Biochemist: How does an antibody grip a site where an acidic loop, basic side chains and nonpolar strand residues lie side by side? The target is an Hfq-related domain-containing protein from Synechococcales.

Target sequence: MEPSSFDPSLPSIRLLQTWIREKKILSLELSEGRRLIGVLIWQDQHCLALQPSDSDDPVLISRSAMLLVRPLPRGL

Starting Fv: VH: QVQLQESGPGLVKPSQTLSLTCSFSGFSLTTDFKSNGWIRQPSGKGLEWLAYISYEDDKAYNPSLKSRLTISKDTSKNQVSLKITSVTAADTAVYFCARIKPVQIPYWGQGTLVTVSS VL: DIQMTQSTSSLSASVGDRVTITCRASQRISGYLAWYQQKPGKAVKLLIYYSDLLRSGVPSRFSGSGSGTDYTLTISSLQQEDFATYFCQQSYTDSYTFGQGTKLEIK

A model of the two together, with the target as the first chain:
């Protein structure tokens, strides 16, 4: 198996892509215990791009740094 | 860097329409996933959310004031505006524009005082 | 509408003190609670959101806690620049509402 292959048909990739399309508000837990809330903008082989809830500046999150990603209930 | 600046009339007579404008810099109203809106604070009192308008032109209003409020945007001028009809002395307040997000309000203007007096 | 109540309107404290400010919601808000700092002549600053998340760039002496209807903001060691008015705000509904504010004054 090629280690750098990006497979858009994987269920996890498709779910993340659905959340990007729906502009879901997500809660993320990262490997150092850091927690983020925001909306995913796009994804690629190595990273997720997040628009954080507390800032206008996007951040890139390494896939290897993520522990848990879940939607928050809609609060609008 | 994100900056928000309120512009308003300072003084408005009772029964007239109060018009406010917020000018934005450091981002564009056409390319963002964010909502912009208005909060007010009467002297010595708490904050009261008034309205917001999203990038996709979805609008929300404070239900207790909804019949008197109109929010709009002008993307060519990078501005968001609020109108409040039939003003009374109870509408005297500092008015803030803000960037409003689903969980909180991360950016606020410095505010502009509007006094309703005959 | 969800009423937000800050029962203490002003609080006196000294530099170095641990300060706790409370906020109560009229119904459960599931952690959709933010804290703001307001100083005269300055833009309002977001400190804490979703009850306990520290906004990027805010000093770690600020922390939030609570659940259900009862929430607190804690400043673990008060600094000179922390004298200000503090507001809570709920975002559980689209009709955002704020507490009345607690003014933190120098003793």
């Amino acid at each position: 198996m090629e280690p750098s292959s990006f497979d858009p048909s994987l269920p996890s990739i498709r779910l993340l892509q659905t959340w990007i399309r729906e502009k879901k508000i997500l809660s993320l837990e990262l490997s150092e215990g850091r927690r983020l809330i925001g909306v995913l903008i796009w994804q690629d082989q190595h990273c997720l791009a997040l628009q954080p809830s507390d800032s206008d500046d996007p951040v890139l999150i390494s896939r290897s740094a993520m522990l848990l990603v879940r939607p928050l209930p809609r609060g609008l | 860097q994100v900056q928000l600046q309120e512009s308003g009339p300072g003084l408005v007579k009772p029964s007239q329409t109060l018009s406010l404008t917020c000018s934005f810099s450091g981002f564009s109203l056409t390319t963002d996933f964010k909502s912009n809106g208005w909060i007010r604070q009467p002297s010595g009192k708490g904050l009261e959310w008034l309205a917001y308008i999203s990038y996709e032109d979805d609008k929300a209003y404070n239900p207790s004031l909804k019949s008197r409020l109109t929010i709009s945007k002008d993307t060519s001028k990078n501005q968001v505006s609020l109108k409040i009809t039939s003003v009374t002395a109870a509408d005297t307040a500092v008015y803030f524009c803000a960037r409003i997000k689903p969980v909180q309000i991360p950016y606020w203007g410095q505010g502009t005082l509007v006094t309703v007096s005959s | 509408d969800i009423q937000m109540t800050q029962s203490t309107s002003s609080l006196s404290a000294s530099v170095g003190d641990r300060v706790t400010i409370t906020c109560r919601a009229s119904q459960r808000i599931s952690g959709y609670l933010a804290w703001y700092q307001q100083k005269p002549g300055k833009a309002v600053k977001l400190l804490i959101y979703y009850s306990d998340l520290l906004r990027s760039g805010v000093p770690s002496r600020f922390s939030g806690s609570g659940s259900g209807t009862d929430y607190t903001l804690t400043i673990s060691s008060l600094q000179q620049e922390d004298f200000a008015t503090y507001f809570c705000q709920q975002s559980y509904t689209d009709s955002y509402t704020f507490g009345q504010g607690t003014k933190l004054e120098i003793k």

Structural biologist: It has to suit both the charges and the nonpolar surface. Structures and outcomes here come from comparing computed models of the interface, not from measurement. Numbering is sequential along each chain.

Biochemist: What comes of valine in place of VH Pro102 and threonine in place of VH Tyr107, both in CDR-H3?

Structural biologist: Predicted binding is about the same, so the parent sequence stays. Valine keeps proline's contact with target Ile25 and adds Arg74, while threonine gives up tyrosine's packing and hydrogen bond at target Ser55 and Asp56.

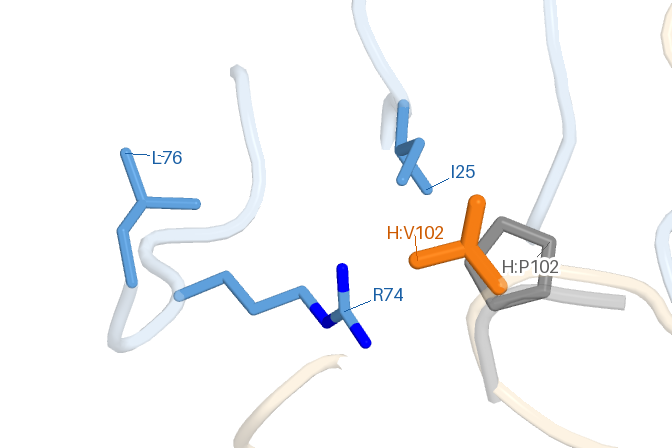
Valine (orange) in place of VH Pro102 (gray), with target Ile25, Arg74 and Leu76 (blue). Here and below, any dashes link polar atoms that lie close in one sampled model; only those that persist from model to model count as bonds in the text.

Biochemist: And glutamate in place of VL Ser56, in CDR-L2?

Structural biologist: The calculation disfavors it. Serine's backbone hydrogen-bonds to target Asp54, whereas the variant cannot be placed reliably. Repulsion from that acidic loop is a plausible cause.

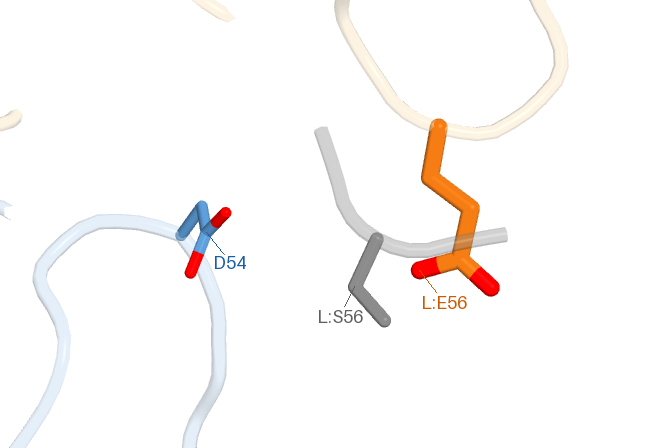
Glutamate in place of VL Ser56, with target Asp54.

Biochemist: What about alanine in place of VL Ser91, in CDR-L3?

Structural biologist: That is predicted to impair binding. The pose becomes uncertain, yet the serine has no consistent target contact, so contacts do not explain it.

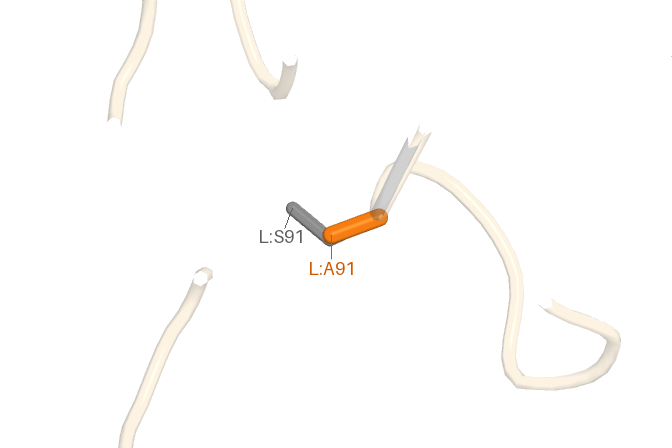
Alanine in place of VL Ser91, overlaid on the parent's pose.

Biochemist: Suppose serine goes in place of VH Val103, in CDR-H3, and tryptophan in place of VL Asp94, in CDR-L3?

Structural biologist: By the model, this design is less likely to bind. Valine only grazes target Ile37 and Ser53, and aspartate has no stable partner. With two swaps and no dependable pose, neither can take the blame.

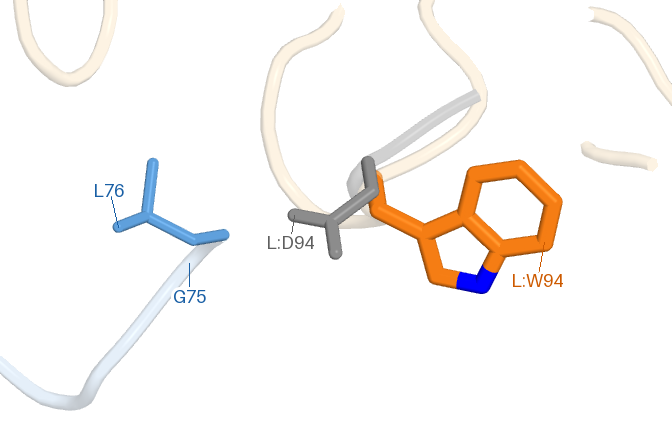
Tryptophan in place of VL Asp94, overlaid on the parent's pose, with target Gly75 and Leu76.

Biochemist: How does glycine in place of VH Lys101, in CDR-H3, fare?

Structural biologist: It is predicted to improve binding and enters the parent sequence. Lysine forms a salt bridge with target Asp56 and hydrogen-bonds to the backbone of Pro52 and Ser55; glycine merely brushes target Ser53. But VH Lys34 now takes over those backbone bonds, suggesting that removing one lysine makes room for a better-placed one.

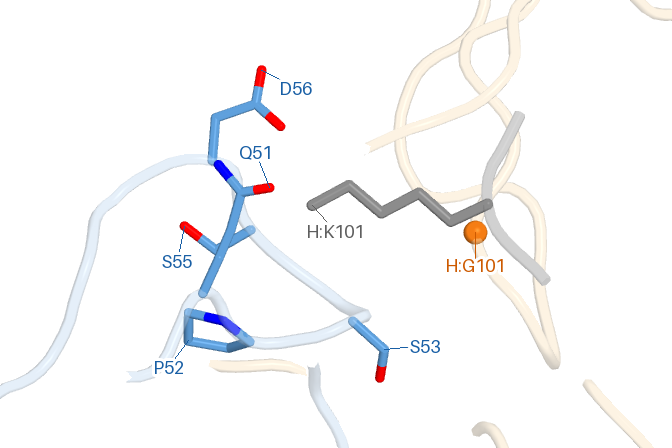
Glycine in place of VH Lys101, with target Pro52, Ser53, Ser55 and Asp56.

Biochemist: And phenylalanine in place of VH Arg99, in the same loop?

Structural biologist: The swap is disfavored by the calculation. Arginine pairs with target Asp56, while the uncharged ring finds no lasting contact, and VH Lys34 loses its bond to target Pro52. Positive charge probably matters here.

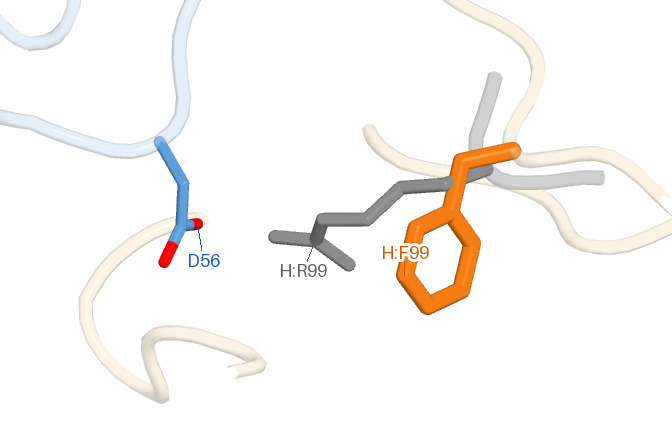
Phenylalanine in place of VH Arg99, with target Asp56.

Biochemist: What does asparagine in place of VH Tyr107 do?

Structural biologist: It makes binding less likely, by the model. Tyrosine rests against target Ser55 and bonds to the Asp56 backbone; asparagine scarcely reaches Asp56. The earlier threonine design shed similar contacts without penalty, so that explanation is incomplete.

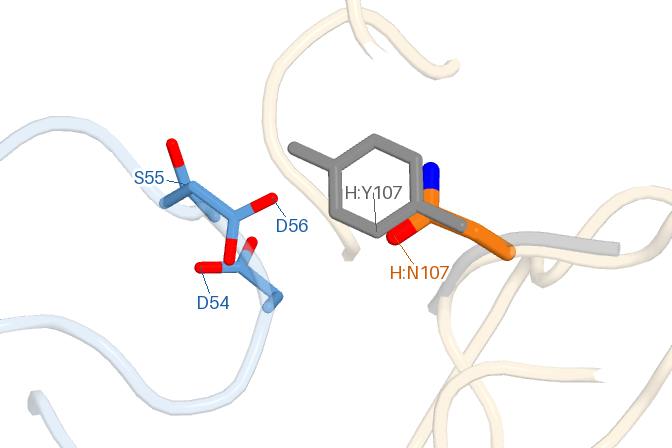
Asparagine in place of VH Tyr107, with target Asp54, Ser55 and Asp56.

Biochemist: And alanine in place of VH Gly101?

Structural biologist: The prediction hardly moves, and glycine stays. The added methyl meets target Ser53, while VH Pro102 loses that contact. A small side chain seems to fit.

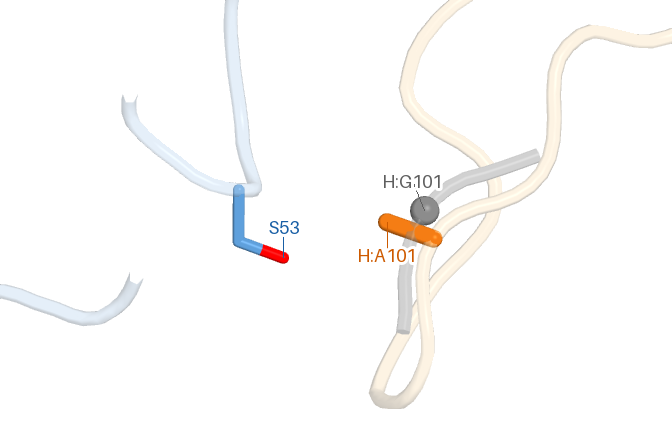
Alanine in place of VH Gly101, with target Ser53.

Biochemist: What of threonine in place of VH Pro106 with arginine in place of VH Tyr107?

Structural biologist: The calculation favors the pair, and both carry forward. Threonine keeps proline's contact with target Asp54, adds Ser55 and hydrogen-bonds to the Ser53 backbone. Arginine trades tyrosine's contacts for a salt bridge with target Asp56. Both plausibly suit a polar, acidic loop, but their contributions cannot be separated.

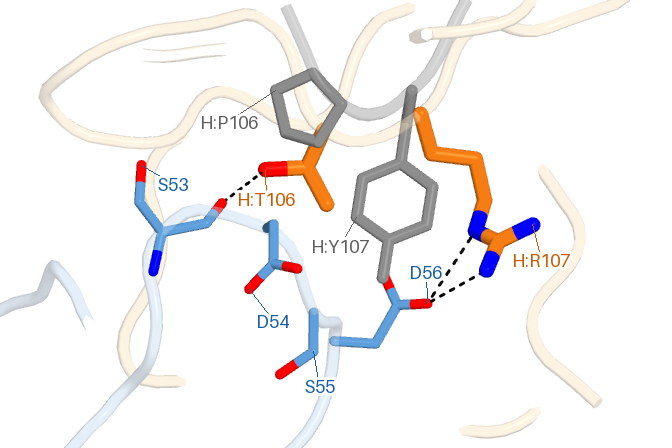
Threonine and arginine in place of VH Pro106 and Tyr107, with target Ser53 through Asp56.

Biochemist: How about aspartate in place of VH Glu56, in CDR-H2?

Structural biologist: Modelled binding is essentially unchanged, so glutamate remains. The shorter acid loses packing against target Lys23 but keeps the salt bridge, which may be what counts.

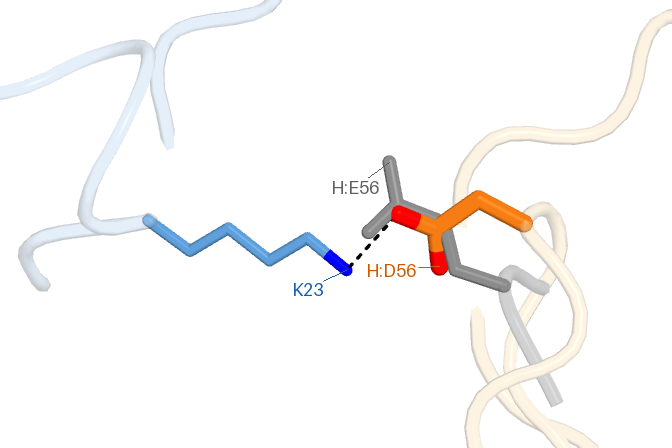
Aspartate in place of VH Glu56, with target Lys23.

Biochemist: And leucine in place of VH Asp32, in CDR-H1?

Structural biologist: This design is more likely to bind, by the model, and becomes the parent sequence. Aspartate has no regular partner, whereas leucine lies against target Ile41 and its backbone hydrogen-bonds to Gln51. Neighboring VH Phe33 shifts from target Ile41 to Lys23 and Val39. A nonpolar side chain apparently suits this strand surface.

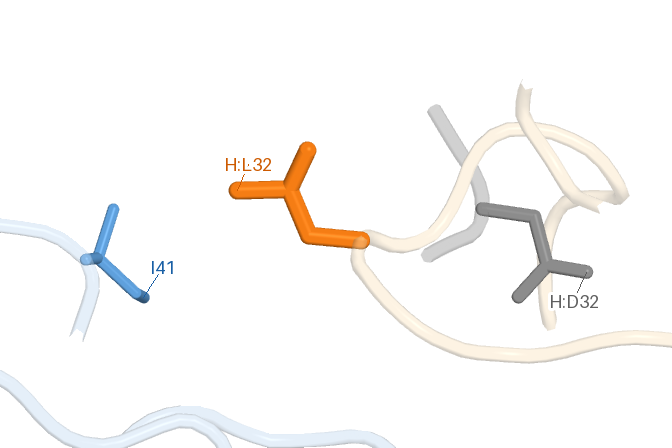
Leucine in place of VH Asp32, with target Ile41 and the earlier binder overlaid on the new pose.

Biochemist: What about tryptophan in place of VL Asp94, now alone?

Structural biologist: The calculation is indifferent, and aspartate stays. In this parent it forms a salt bridge with target Arg74; tryptophan only skims Leu76. A new backbone bond from VH Pro102 to target Arg74 may compensate.

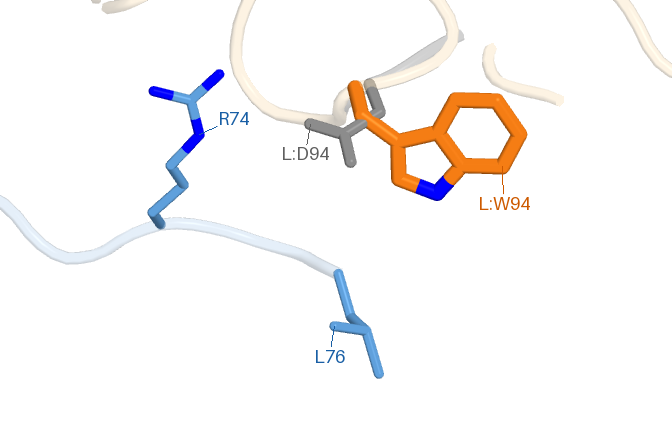
Tryptophan in place of VL Asp94, with target Arg74 and Leu76.

Biochemist: And lysine in place of VH Thr31 with histidine in place of VH Phe33, in CDR-H1?

Structural biologist: Together they are predicted to impair binding. Lysine exchanges threonine's contact with target Asp56 for a salt bridge to Asp57, and histidine keeps phenylalanine's partners. However, VH Leu32 and Lys34 lose hydrogen bonds to target Gln51 and Ser53, respectively, which may outweigh the new charge pair.

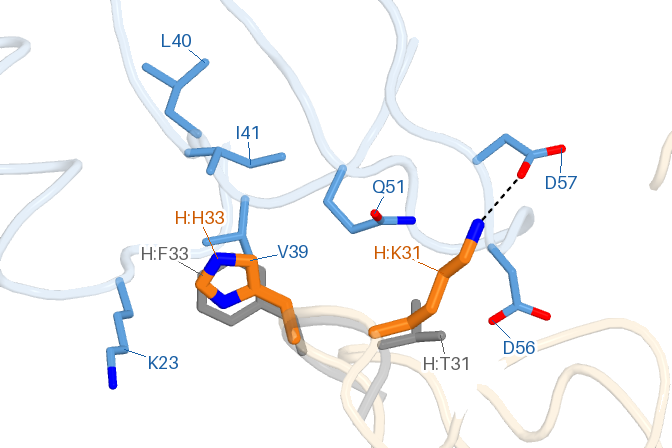
Lysine and histidine in place of VH Thr31 and Phe33, with target Lys23, Val39, Gln51, Asp56 and Asp57.

Biochemist: What happens with tryptophan in place of VH Phe33?

Structural biologist: The calculation disfavors it. The larger ring keeps target Val39, reaches Ile25 and bonds to the Lys23 backbone, but leaves Gln51. VH Leu32 also loses target Ile41 and Gln51, so the bulk may displace the loop.

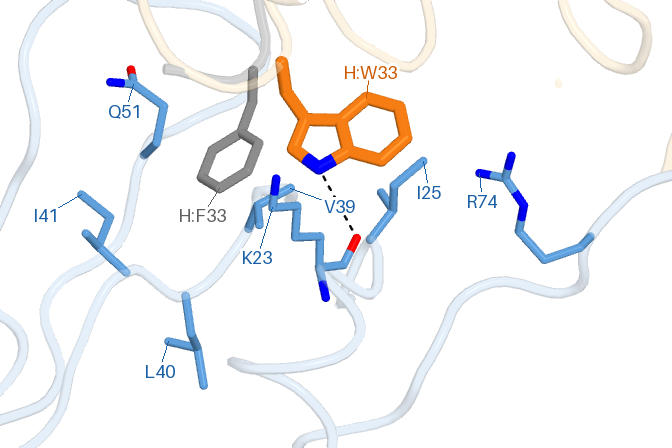
Tryptophan in place of VH Phe33, with target Lys23, Ile25, Val39 and Gln51.

Biochemist: And asparagine in place of VH Lys34, next door?

Structural biologist: That design is far less likely to bind, by the model. Lysine lies along target Gln51 and hydrogen-bonds to the backbone of Pro52, Ser53 and Ser55. Asparagine holds none of these, probably because it lacks the reach and charged tip to gather several carbonyl oxygens.

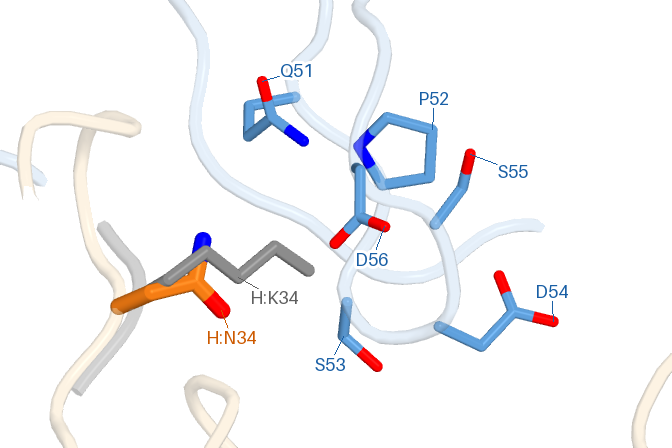
Asparagine in place of VH Lys34, with target Gln51 through Asp56.

Biochemist: How about leucine in place of VH Pro102, with tryptophan in place of VL Tyr32 in CDR-L1?

Structural biologist: Predicted binding stays level, and neither is kept. Leucine adds target Gly38 and Val39; tryptophan adds target Ile25 but loses tyrosine's bond to the Leu72 backbone. VH Lys34 also drops a hydrogen bond, so gains and losses may cancel.

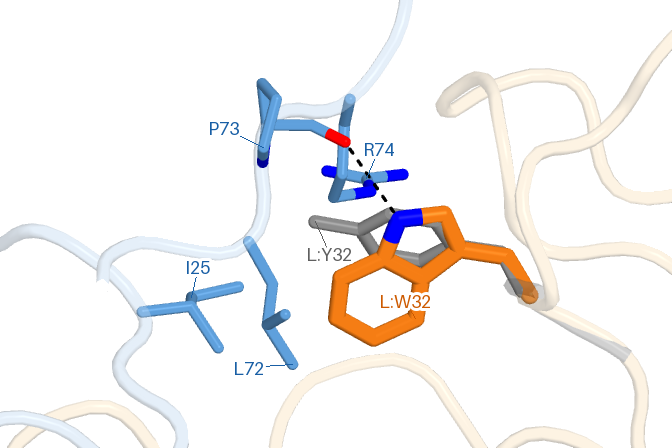
Tryptophan in place of VL Tyr32, with target Ile25, Leu72, Pro73 and Arg74.

Biochemist: And proline in place of VH Phe33?

Structural biologist: It is predicted to impair binding severely. Proline still touches target Val39 and Gln51 but loses Lys23, and VH Leu32 again lets go of target Ile41 and Gln51. Proline's constrained backbone may reshape the loop.

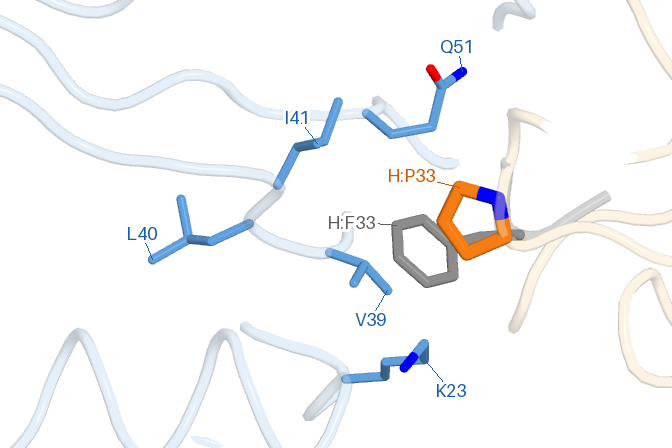
Proline in place of VH Phe33, with target Lys23, Val39, Ile41 and Gln51.

Biochemist: Which design ranks highest overall?

Structural biologist: The one carrying VH Leu32, Gly101, Thr106 and Arg107, with VL unchanged. The calculation favors it greatly over the start and places its interface with confidence.

Final Fv: VH: QVQLQESGPGLVKPSQTLSLTCSFSGFSLTTLFKSNGWIRQPSGKGLEWLAYISYEDDKAYNPSLKSRLTISKDTSKNQVSLKITSVTAADTAVYFCARIGPVQITRWGQGTLVTVSS VL: DIQMTQSTSSLSASVGDRVTITCRASQRISGYLAWYQQKPGKAVKLLIYYSDLLRSGVPSRFSGSGSGTDYTLTISSLQQEDFATYFCQQSYTDSYTFGQGTKLEIK

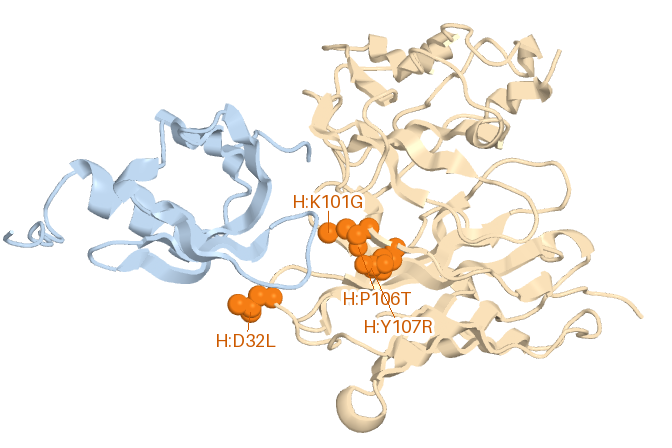
The final complex, with the target pale blue, the binder pale orange and changed side chains as orange spheres.

Biochemist: So what does this target want from a binder?

Structural biologist: At the acidic loop, the predictions favor lysine at VH 34 for the target's backbone, arginine at VH 99 for target Asp56, and a small residue at VH 101. VH Thr106 and Arg107 are favored as a pair, though neither is among the final model's main contacts. On the strands, they favor nonpolar VH Leu32 and Phe33 against target Ile41 and Val39.

Around these, the modelled interface pairs acids at VH 56, VL 52 and VL 94 with target Lys23, Arg35 and Arg74, respectively, although the last pairing appears dispensable. VL Tyr32, Tyr50 and Tyr92 cover target Leu72 through Gly75.

The predictions argue against removing the positive side chains at VH 34 or 99, putting tryptophan or proline at VH 33, or introducing asparagine at VH 107, glutamate at VL 56 or alanine at VL 91.